Designing a minibinder against an anti-sigma factor antagonist

The starting design is a 67-residue minibinder that lays three helices against its target, an anti-sigma factor antagonist from Thermomonosporaceae. All structures and binding effects here are computed rather than measured, and may be mistaken.

Target sequence: MRQLTLTTRGRDGCAVISLRGELDIASADDLRRHLHAARRTHGDHLVLDLDDLEFMDSHGLSVIIGCHKAVTAGAGSLALTGARPIVRRTLQITGLDRRLSLYDTVEEATASTARTARTAPAPAPPAGEAATRPEATPA

Starting binder: MLSPRERRILEALKEFAQFLLKYGSPGDFEAFRRLPPGRRREVRRRNRAATIIALRIYEREQERARQ

Here is the predicted structure of the unmutated complex.
């Protein structure tokens, strides 16, 4: 019986969370807490690396869906990568392969996230900066 | 052709996923953690079996569609 192992690293403006083992009712809350901590440290652009995830049931899926809703309610994102056939079929049977962002590799997911972030409107600089250093550059 | 029982199992998994998309998680992880160890193992076994059954039913349906 394989337990769930979770690790997080920052990459290209994303938190990359690697899942190893089995994601079910006994381990899903561990993932939920780990994702909350990762968001506090790295922000709301998340990539779940599923290369080593051997199994996922509906309780694991519920955590992933909840996280997806939480980050996309703001300007964040959630992507899944490397799903093995058994996990991929779980996503297919539920229709979530069409609702969630799926990539083959972490590199593809982080590149897609960086492209999307670059096309978003830039926030206005703080008023102090604009007041002390007027930018004469035209738009 | 799927039996009526097999169809109900497959549809239950699909409906659960759609419920989660609309309303969020229905689970209570605290309630699970409060169960005795033997009950926790049984719940895990049942959930795993239900998931695998639904996947096997789905695979059979996909195989019939190719024929």
């Amino acid at each position: 019986m394989r337990q769930l192992t979770l690790t997080t690293r920052g990459r290209d403006g994303c938190a990359v969370i690697s899942l190893r083992g089995e994601l079910d009712i006994a381990s899903a809350d561990d993932l939920r807490r780990h994702l909350h901590a990762a968001r506090r440290t790295h922000g709301d652009h998340l990539v779940l690396d599923l290369d080593d995830l051997e199994f996922m049931d509906s309780h694991g899926l519920s955590v992933i869906i909840g996280c997806h809703k939480a980050v996309t309610a703001g300007a964040g994102s959630l992507a899944l990568t490397g799903a093995r056939p058994i996990v991929r079929r779980t996503l297919q049977i539920t229709g979530l392969d069409r609702r969630l962002s799926l990539y083959d590799t972490v590199e593809e997911a982080t590149a897609s996230t960086a492209r999307t972030a670059r096309t978003a409107p830039a926030p206005a600089p703080p008023a102090g900066e604009a007041a002390t250093r007027p930018e004469a550059t035209p738009a | 052709m799927l039996s009526p029982r097999e169809r109900r199992i497959l549809e239950a998994l699909k409906e659960f996923a759609q419920f989660l998309l609309k309303y969020g998680s229905p689970g209570d992880f605290e309630a699970f953690r409060r169960l005795p160890p033997g009950r926790r193992r049984e719940v895990r076994r049942r959930n795993r079996a239900a998931t695998i059954i639904a996947l096997r039913i789905y695979e059979r349906e996909q195989e019939r569609a190719r024929q």

The binder's first helix runs along target Ser58, Ser62, Ile65, Ile93 and Thr94. Its second rests on target Ile25, Ala26 and Asp29. Its third stretches from the target's acidic Glu22 and Asp24, past Phe55, to Arg89 and Ile93. Each round makes substitutions in the parent sequence, the best design so far, and is compared with it.

1. What happens with histidine in place of the binder's Gln18 and leucine in place of Phe32? The design ranks far lower, and the parent sequence stays. In the parent, Gln18 hydrogen-bonds to the backbone of target Thr94, and Phe32 lies against target Ile25 and Ala26. The variant has no reliable placement, so what becomes of those contacts is unknown.

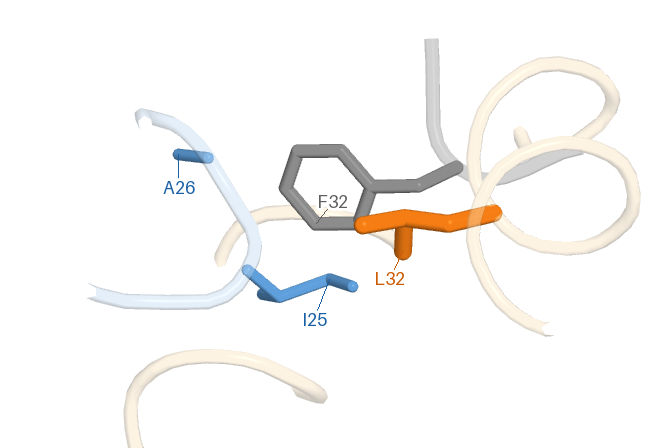
Leucine in place of binder Phe32 near target Ile25 and Ala26, with the old side chain gray, the new one orange and target residues blue. Each close-up shows one of several predicted models, with close polar atoms joined by dashes; some don't hold up in repeat predictions, and the text doesn't count them.

2. How does the binder fare with isoleucine in place of Lys14 and tyrosine in place of Phe32? It ranks about level, and neither substitution is kept. Binder position 14 only grazes target Ile93 either way. Tyrosine retains the aromatic ring and still covers target Ile25 and Ala26, which may explain why so little changes.

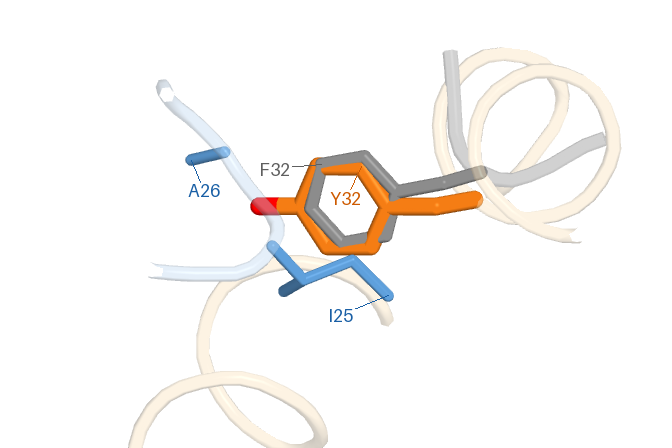
Tyrosine in place of binder Phe32, with target Ile25 and Ala26.

3. What if tyrosine in place of binder Phe32 comes with isoleucine in place of Arg48? The result is a predicted loss, with no dependable pose, and the pair is dropped. Binder Arg48 normally forms a salt bridge with target Glu22 and leans on target Phe55. Isoleucine cannot supply that charge, and since the tyrosine was tolerated in round 2, suspicion falls on position 48.

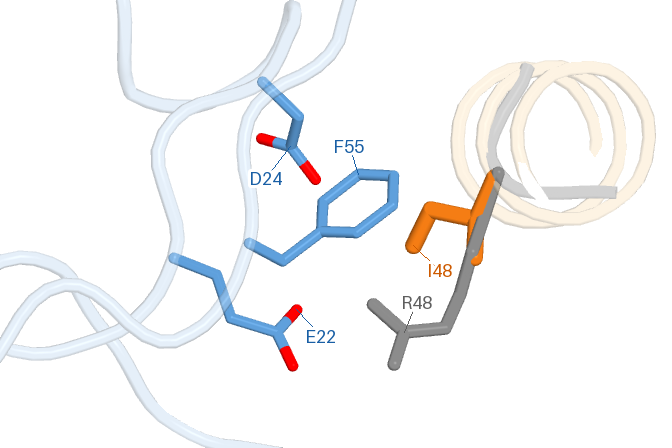
Isoleucine in place of binder Arg48, overlaid on the parent's pose, with target Glu22, Asp24 and Phe55.

4. What comes of asparagine in place of binder Gln18, glycine in place of Asn47 and phenylalanine in place of Tyr58? Together they are predicted to diminish binding and are discarded. The shorter Asn18 hydrogen-bonds to target Arg99 instead of the Thr94 backbone. Binder Phe58 still meets target Gln92 and Ile93, while Gly47 gives up only glancing contacts. The contacts reveal no clear cause, though glycine could loosen the third helix.

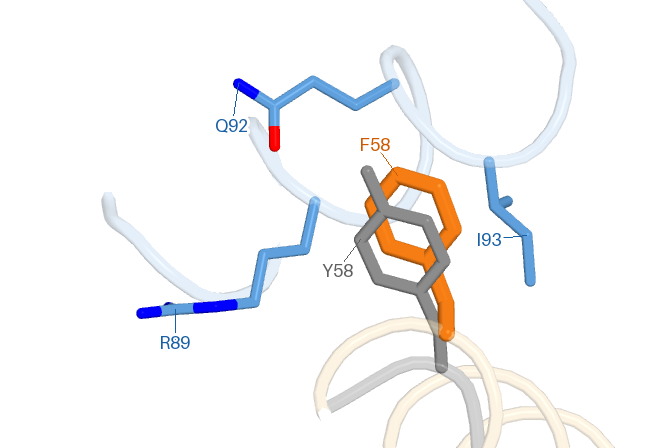
Phenylalanine in place of binder Tyr58, with target Arg89, Gln92 and Ile93.

5. How about proline in place of binder Gly27 and asparagine in place of Leu55? This design ranks higher and becomes the parent sequence. Binder Leu55 simply rested on target Ile86, Arg89 and Thr90. Asparagine stays against the first two and hydrogen-bonds to Arg89 and Thr90, suggesting that an amide suits this partly polar patch. Binder Pro27 also reaches target His59 and Ser62, where glycine had no lasting contact, so either substitution could be responsible.

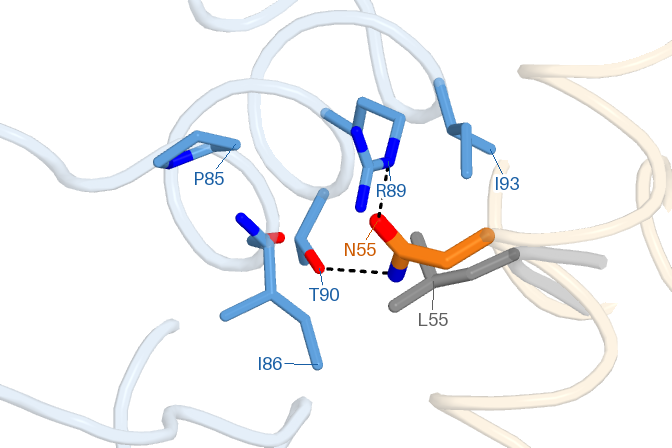
Asparagine in place of binder Leu55, with target Ile86, Arg89 and Thr90.

6. Where do isoleucine in place of binder Ala17, tyrosine in place of Leu21 and asparagine in place of Phe29 lead? They bring a predicted loss and are set aside. Binder Ile17 gains target Leu61 and Ile65 but leaves Leu96, while Tyr21 loses leucine's contact with Ile65. Binder Asn29 hydrogen-bonds to target Asp29 but abandons Ile25 and Ala28, and that lost nonpolar cover may outweigh the new bond.

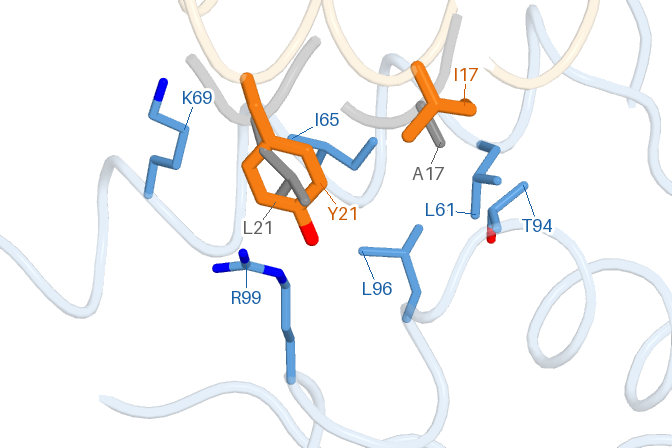
Tyrosine in place of binder Leu21 and isoleucine in place of Ala17, with target Leu61, Ile65, Thr94, Leu96 and Arg99.

7. What follows from serine in place of binder Leu21 and tyrosine in place of Phe29? The variant ranks lower, leaving the parent unchanged. Binder Ser21 hydrogen-bonds to target Arg99 but no longer covers Ile65 and Leu96, and binder Tyr29 slips off target Ile25. Again, hydrophobic target surface seems to be left less well covered.

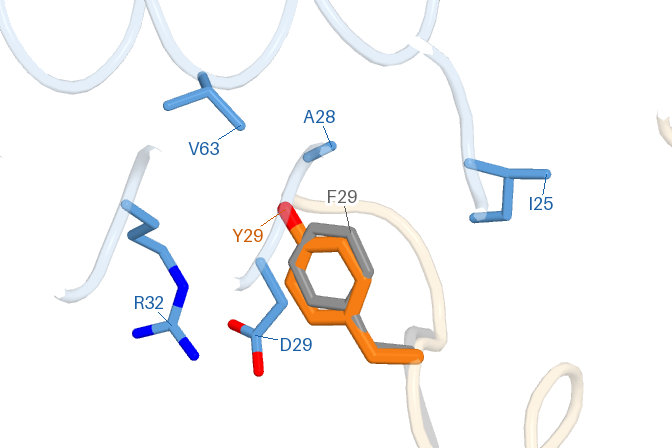
Tyrosine in place of binder Phe29, with target Ile25, Ala28 and Asp29.

8. What is the effect of phenylalanine in place of binder Leu21, isoleucine in place of Phe32 and asparagine in place of Tyr58? The predicted loss is large, and none is retained. Binder Phe21 touches only target Arg99, having left Ile65, Leu96 and Lys69. Binder Ile32 keeps target Ile25 but misses Ala26, and binder Asn58 keeps target Ile93 but misses Arg89 and Gln92. With packing thinner on every helix, no single substitution can be blamed.

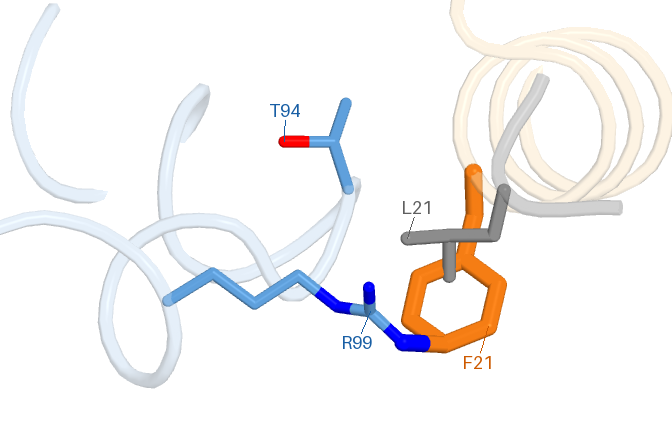
Phenylalanine in place of binder Leu21, with the old binder overlaid on the new pose and target Thr94 and Arg99 drawn.

9. How do arginine in place of binder Phe16, isoleucine in place of Leu21 and leucine in place of Phe29 perform? They are predicted to boost binding, and all enter the parent sequence. Binder Ile21 holds target Ile65 and Leu96 and adds Ser62, although the Arg99 contact and the backbone hydrogen bond to Lys69 disappear. Binder Leu29 keeps target Ile25 and Asp29, and binder Arg16 meets target Ser58 as phenylalanine did. Aliphatic side chains plausibly fit positions 21 and 29 well, but the contacts do not clearly account for the gain.

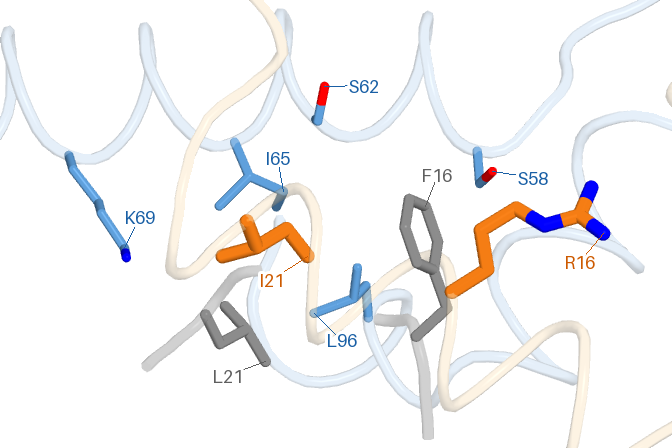
Isoleucine in place of binder Leu21 and arginine in place of Phe16, with the old binder overlaid on the new pose and target Ser58, Ser62, Ile65 and Leu96 drawn.

10. What about glutamate in place of binder Leu13, alanine in place of Arg44 and valine in place of Asn55? This combination ranks lower and goes no further. Charged Glu13 only brushes the hydrophobic target Ile93 that leucine covered. Binder Ala44 forfeits the salt bridge to target Asp24 and the packing on Met1 and Ala26, while binder Val55 cannot make the hydrogen bonds to target Arg89 and Thr90. Any of these losses could matter.

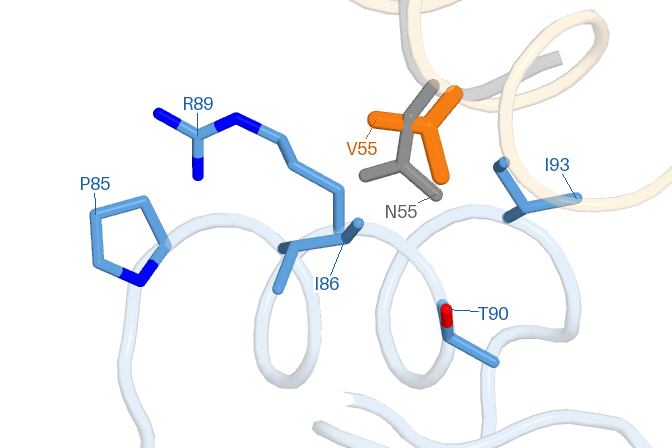
Valine in place of binder Asn55, with target Ile86, Arg89 and Thr90.

11. What results from leucine in place of binder Phe32 and glycine in place of Ala54? Predicted binding falls sharply, so the parent stands. Binder Leu32 reaches target Ile25 but not Ala26, like isoleucine in round 8, which suggests a ring is needed to span both. Binder position 54 barely meets target Ile93 before or after, though glycine may weaken its helix.

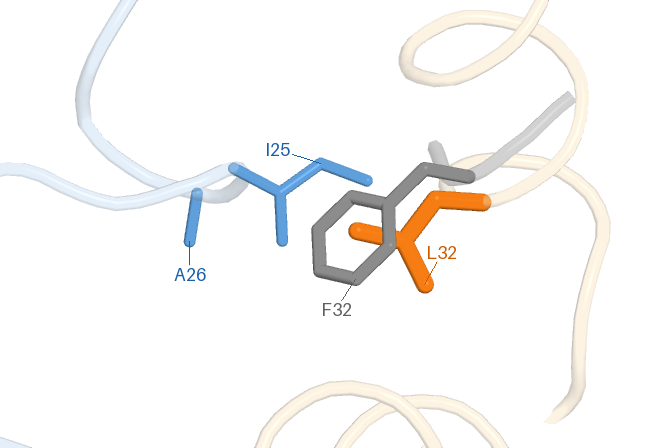
Leucine in place of binder Phe32, with target Ile25 and Ala26.

12. How does the design respond to arginine in place of binder Lys14, tyrosine in place of Ser25 and valine in place of Thr51? It shows a predicted gain and is the new parent sequence. Binder Arg14 keeps lysine's contact with target Thr94 and adds a hydrogen bond to the Ile93 backbone. Binder Tyr25 trades serine's bond to target Ser62 for bonds to Asp29 and Arg32, and lies against Asp29 and Val63. Its ring and hydroxyl seem suited to this mixed surface. Binder Val51 adds target Asp57 to its contact with Phe55, so each substitution may contribute.

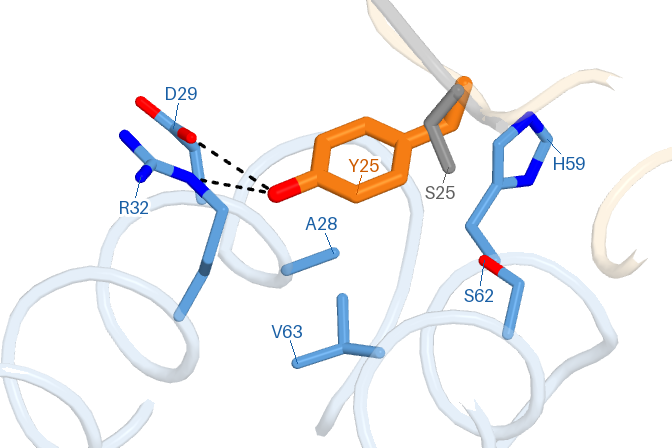
Tyrosine in place of binder Ser25, with the old binder overlaid on the new pose and target Asp29, Arg32, Ser62 and Val63 drawn.

13. What do aspartate in place of binder Leu20 and tyrosine in place of Phe32 do? They rank below the parent and are not adopted. Binder Tyr32 still covers target Ile25 and Ala26. Binder Asp20, however, leaves target Ser58 and His59 for Ser62, and binder Tyr25 loses its hold on target Asp29. A charge at position 20 is the likelier cause, given round 2.

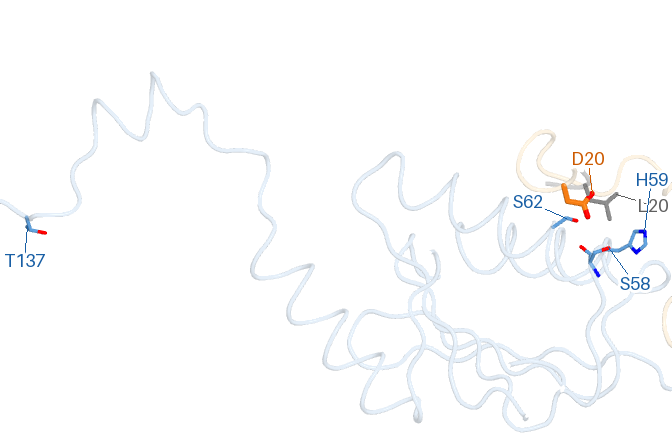
Aspartate in place of binder Leu20, with target Ser58, His59 and Ser62.

14. Suppose phenylalanine goes in place of binder Arg48 and methionine in place of Ala54: what then? The design ranks far lower, cannot be placed with confidence and is dropped. As in round 3, a nonpolar residue removes the charge that paired with target Glu22. Methionine could also crowd the spot near target Ile93, but without a firm pose both ideas remain guesses.

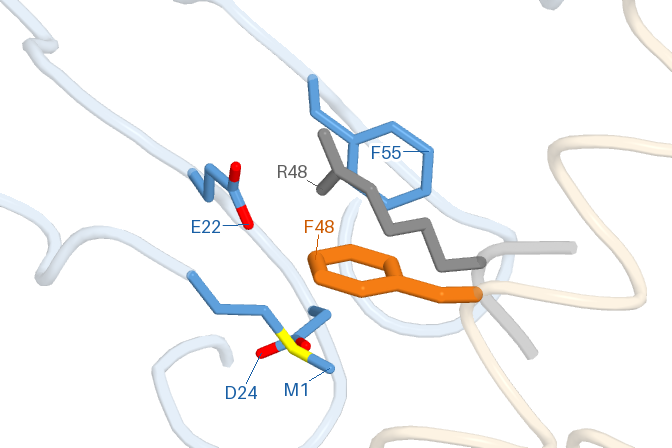
Phenylalanine in place of binder Arg48, overlaid on the parent's pose, with target Glu22, Asp24 and Phe55.

15. What changes with lysine in place of binder Arg14 and aspartate in place of Phe19? The pair is predicted to diminish binding, and the parent remains. Lysine still touches target Thr94 but loses the bond to the Ile93 backbone, hinting that arginine's longer reach helps. Binder position 19 has no stable target contact in either form, so any effect there is probably indirect.

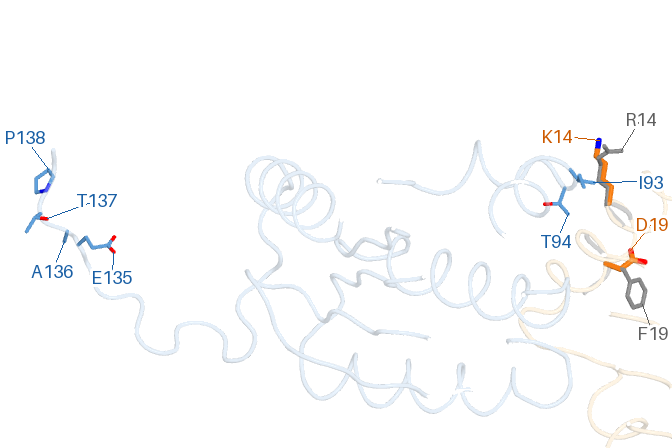
Lysine in place of binder Arg14 and aspartate in place of Phe19, with target Ile93, Thr94 and Glu135 to Pro138.

16. How do lysine in place of binder Arg16 and proline in place of Arg44 turn out? They give a predicted loss and are not carried forward. Binder Lys16 settles against target Ser58, which arginine now only skims. Binder Pro44 touches target Ile25 but surrenders Met1, Ala26 and the Asp24 salt bridge, much as alanine did in round 10. Proline may also distort the helix.

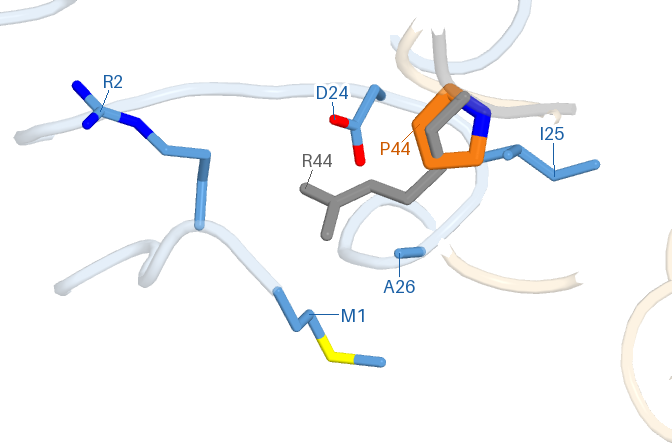
Proline in place of binder Arg44, with target Met1, Asp24, Ile25 and Ala26.

17. What happens with glycine in place of binder Pro26 and glutamine in place of Glu59? The design ranks higher, and both are kept. Binder Gln59 stays against target Arg89 without glutamate's salt bridge, and nearby binder Gln62 gains a hydrogen bond to target Gln92. Binder position 26 makes no persistent contact before or after. These contacts leave the gain largely unexplained, but the salt bridge appears dispensable.

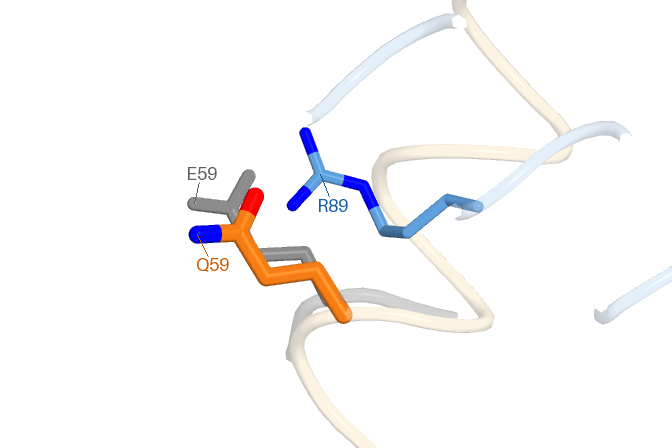
Glutamine in place of binder Glu59, with target Arg89.

That design is the best overall. It carries the substitutions from rounds 5, 9, 12 and 17, ranks far higher than the start and has a confidently predicted interface.

Final binder: MLSPRERRILEALRERAQFLIKYGYGPDLEAFRRLPPGRRREVRRRNRAAVIIANRIYQREQERARQ

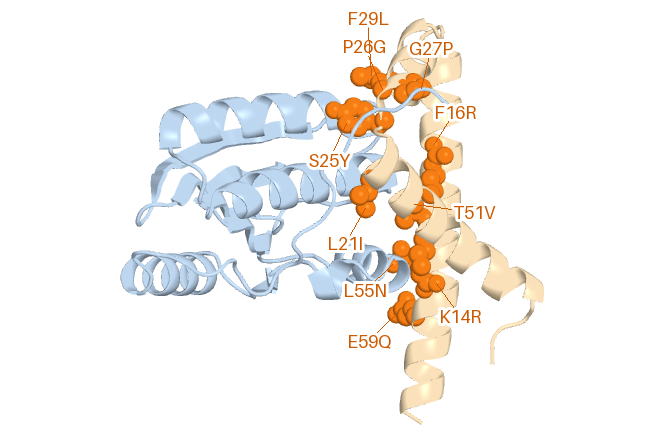
The whole final complex, with the target pale blue, the binder pale orange and side chains that differ from the start as orange spheres.

So what does this target want? Since substitutions always came in groups, each preference is an inference. The predictions favor arginines at binder positions 44 and 48, facing target Glu22 and Asp24, and an aromatic ring, preferably phenylalanine, at binder position 32 over target Ile25 and Ala26. They favor aliphatic side chains at binder position 13 against target Ile93, 20 against Ser58 and His59, 21 against Ile65 and Leu96, 29 against Ile25, and 51 against Phe55.

Where the surface is mixed, they favor side chains that both pack and hydrogen-bond: binder Arg14 at target Ile93 and Thr94, binder Tyr25 at target Asp29 and Arg32, and binder Asn55 at target Arg89 and Thr90. Next to these last contacts, binder Tyr58 covers target Gln92 and Ile93, and neutral glutamine suffices at binder position 59.

On the binder, the predictions argue against removing the charge at 44 or 48, losing the ring at 32, placing acids at 13 or 20, putting an aromatic residue or serine at 21, and introducing glycine or proline into the third helix.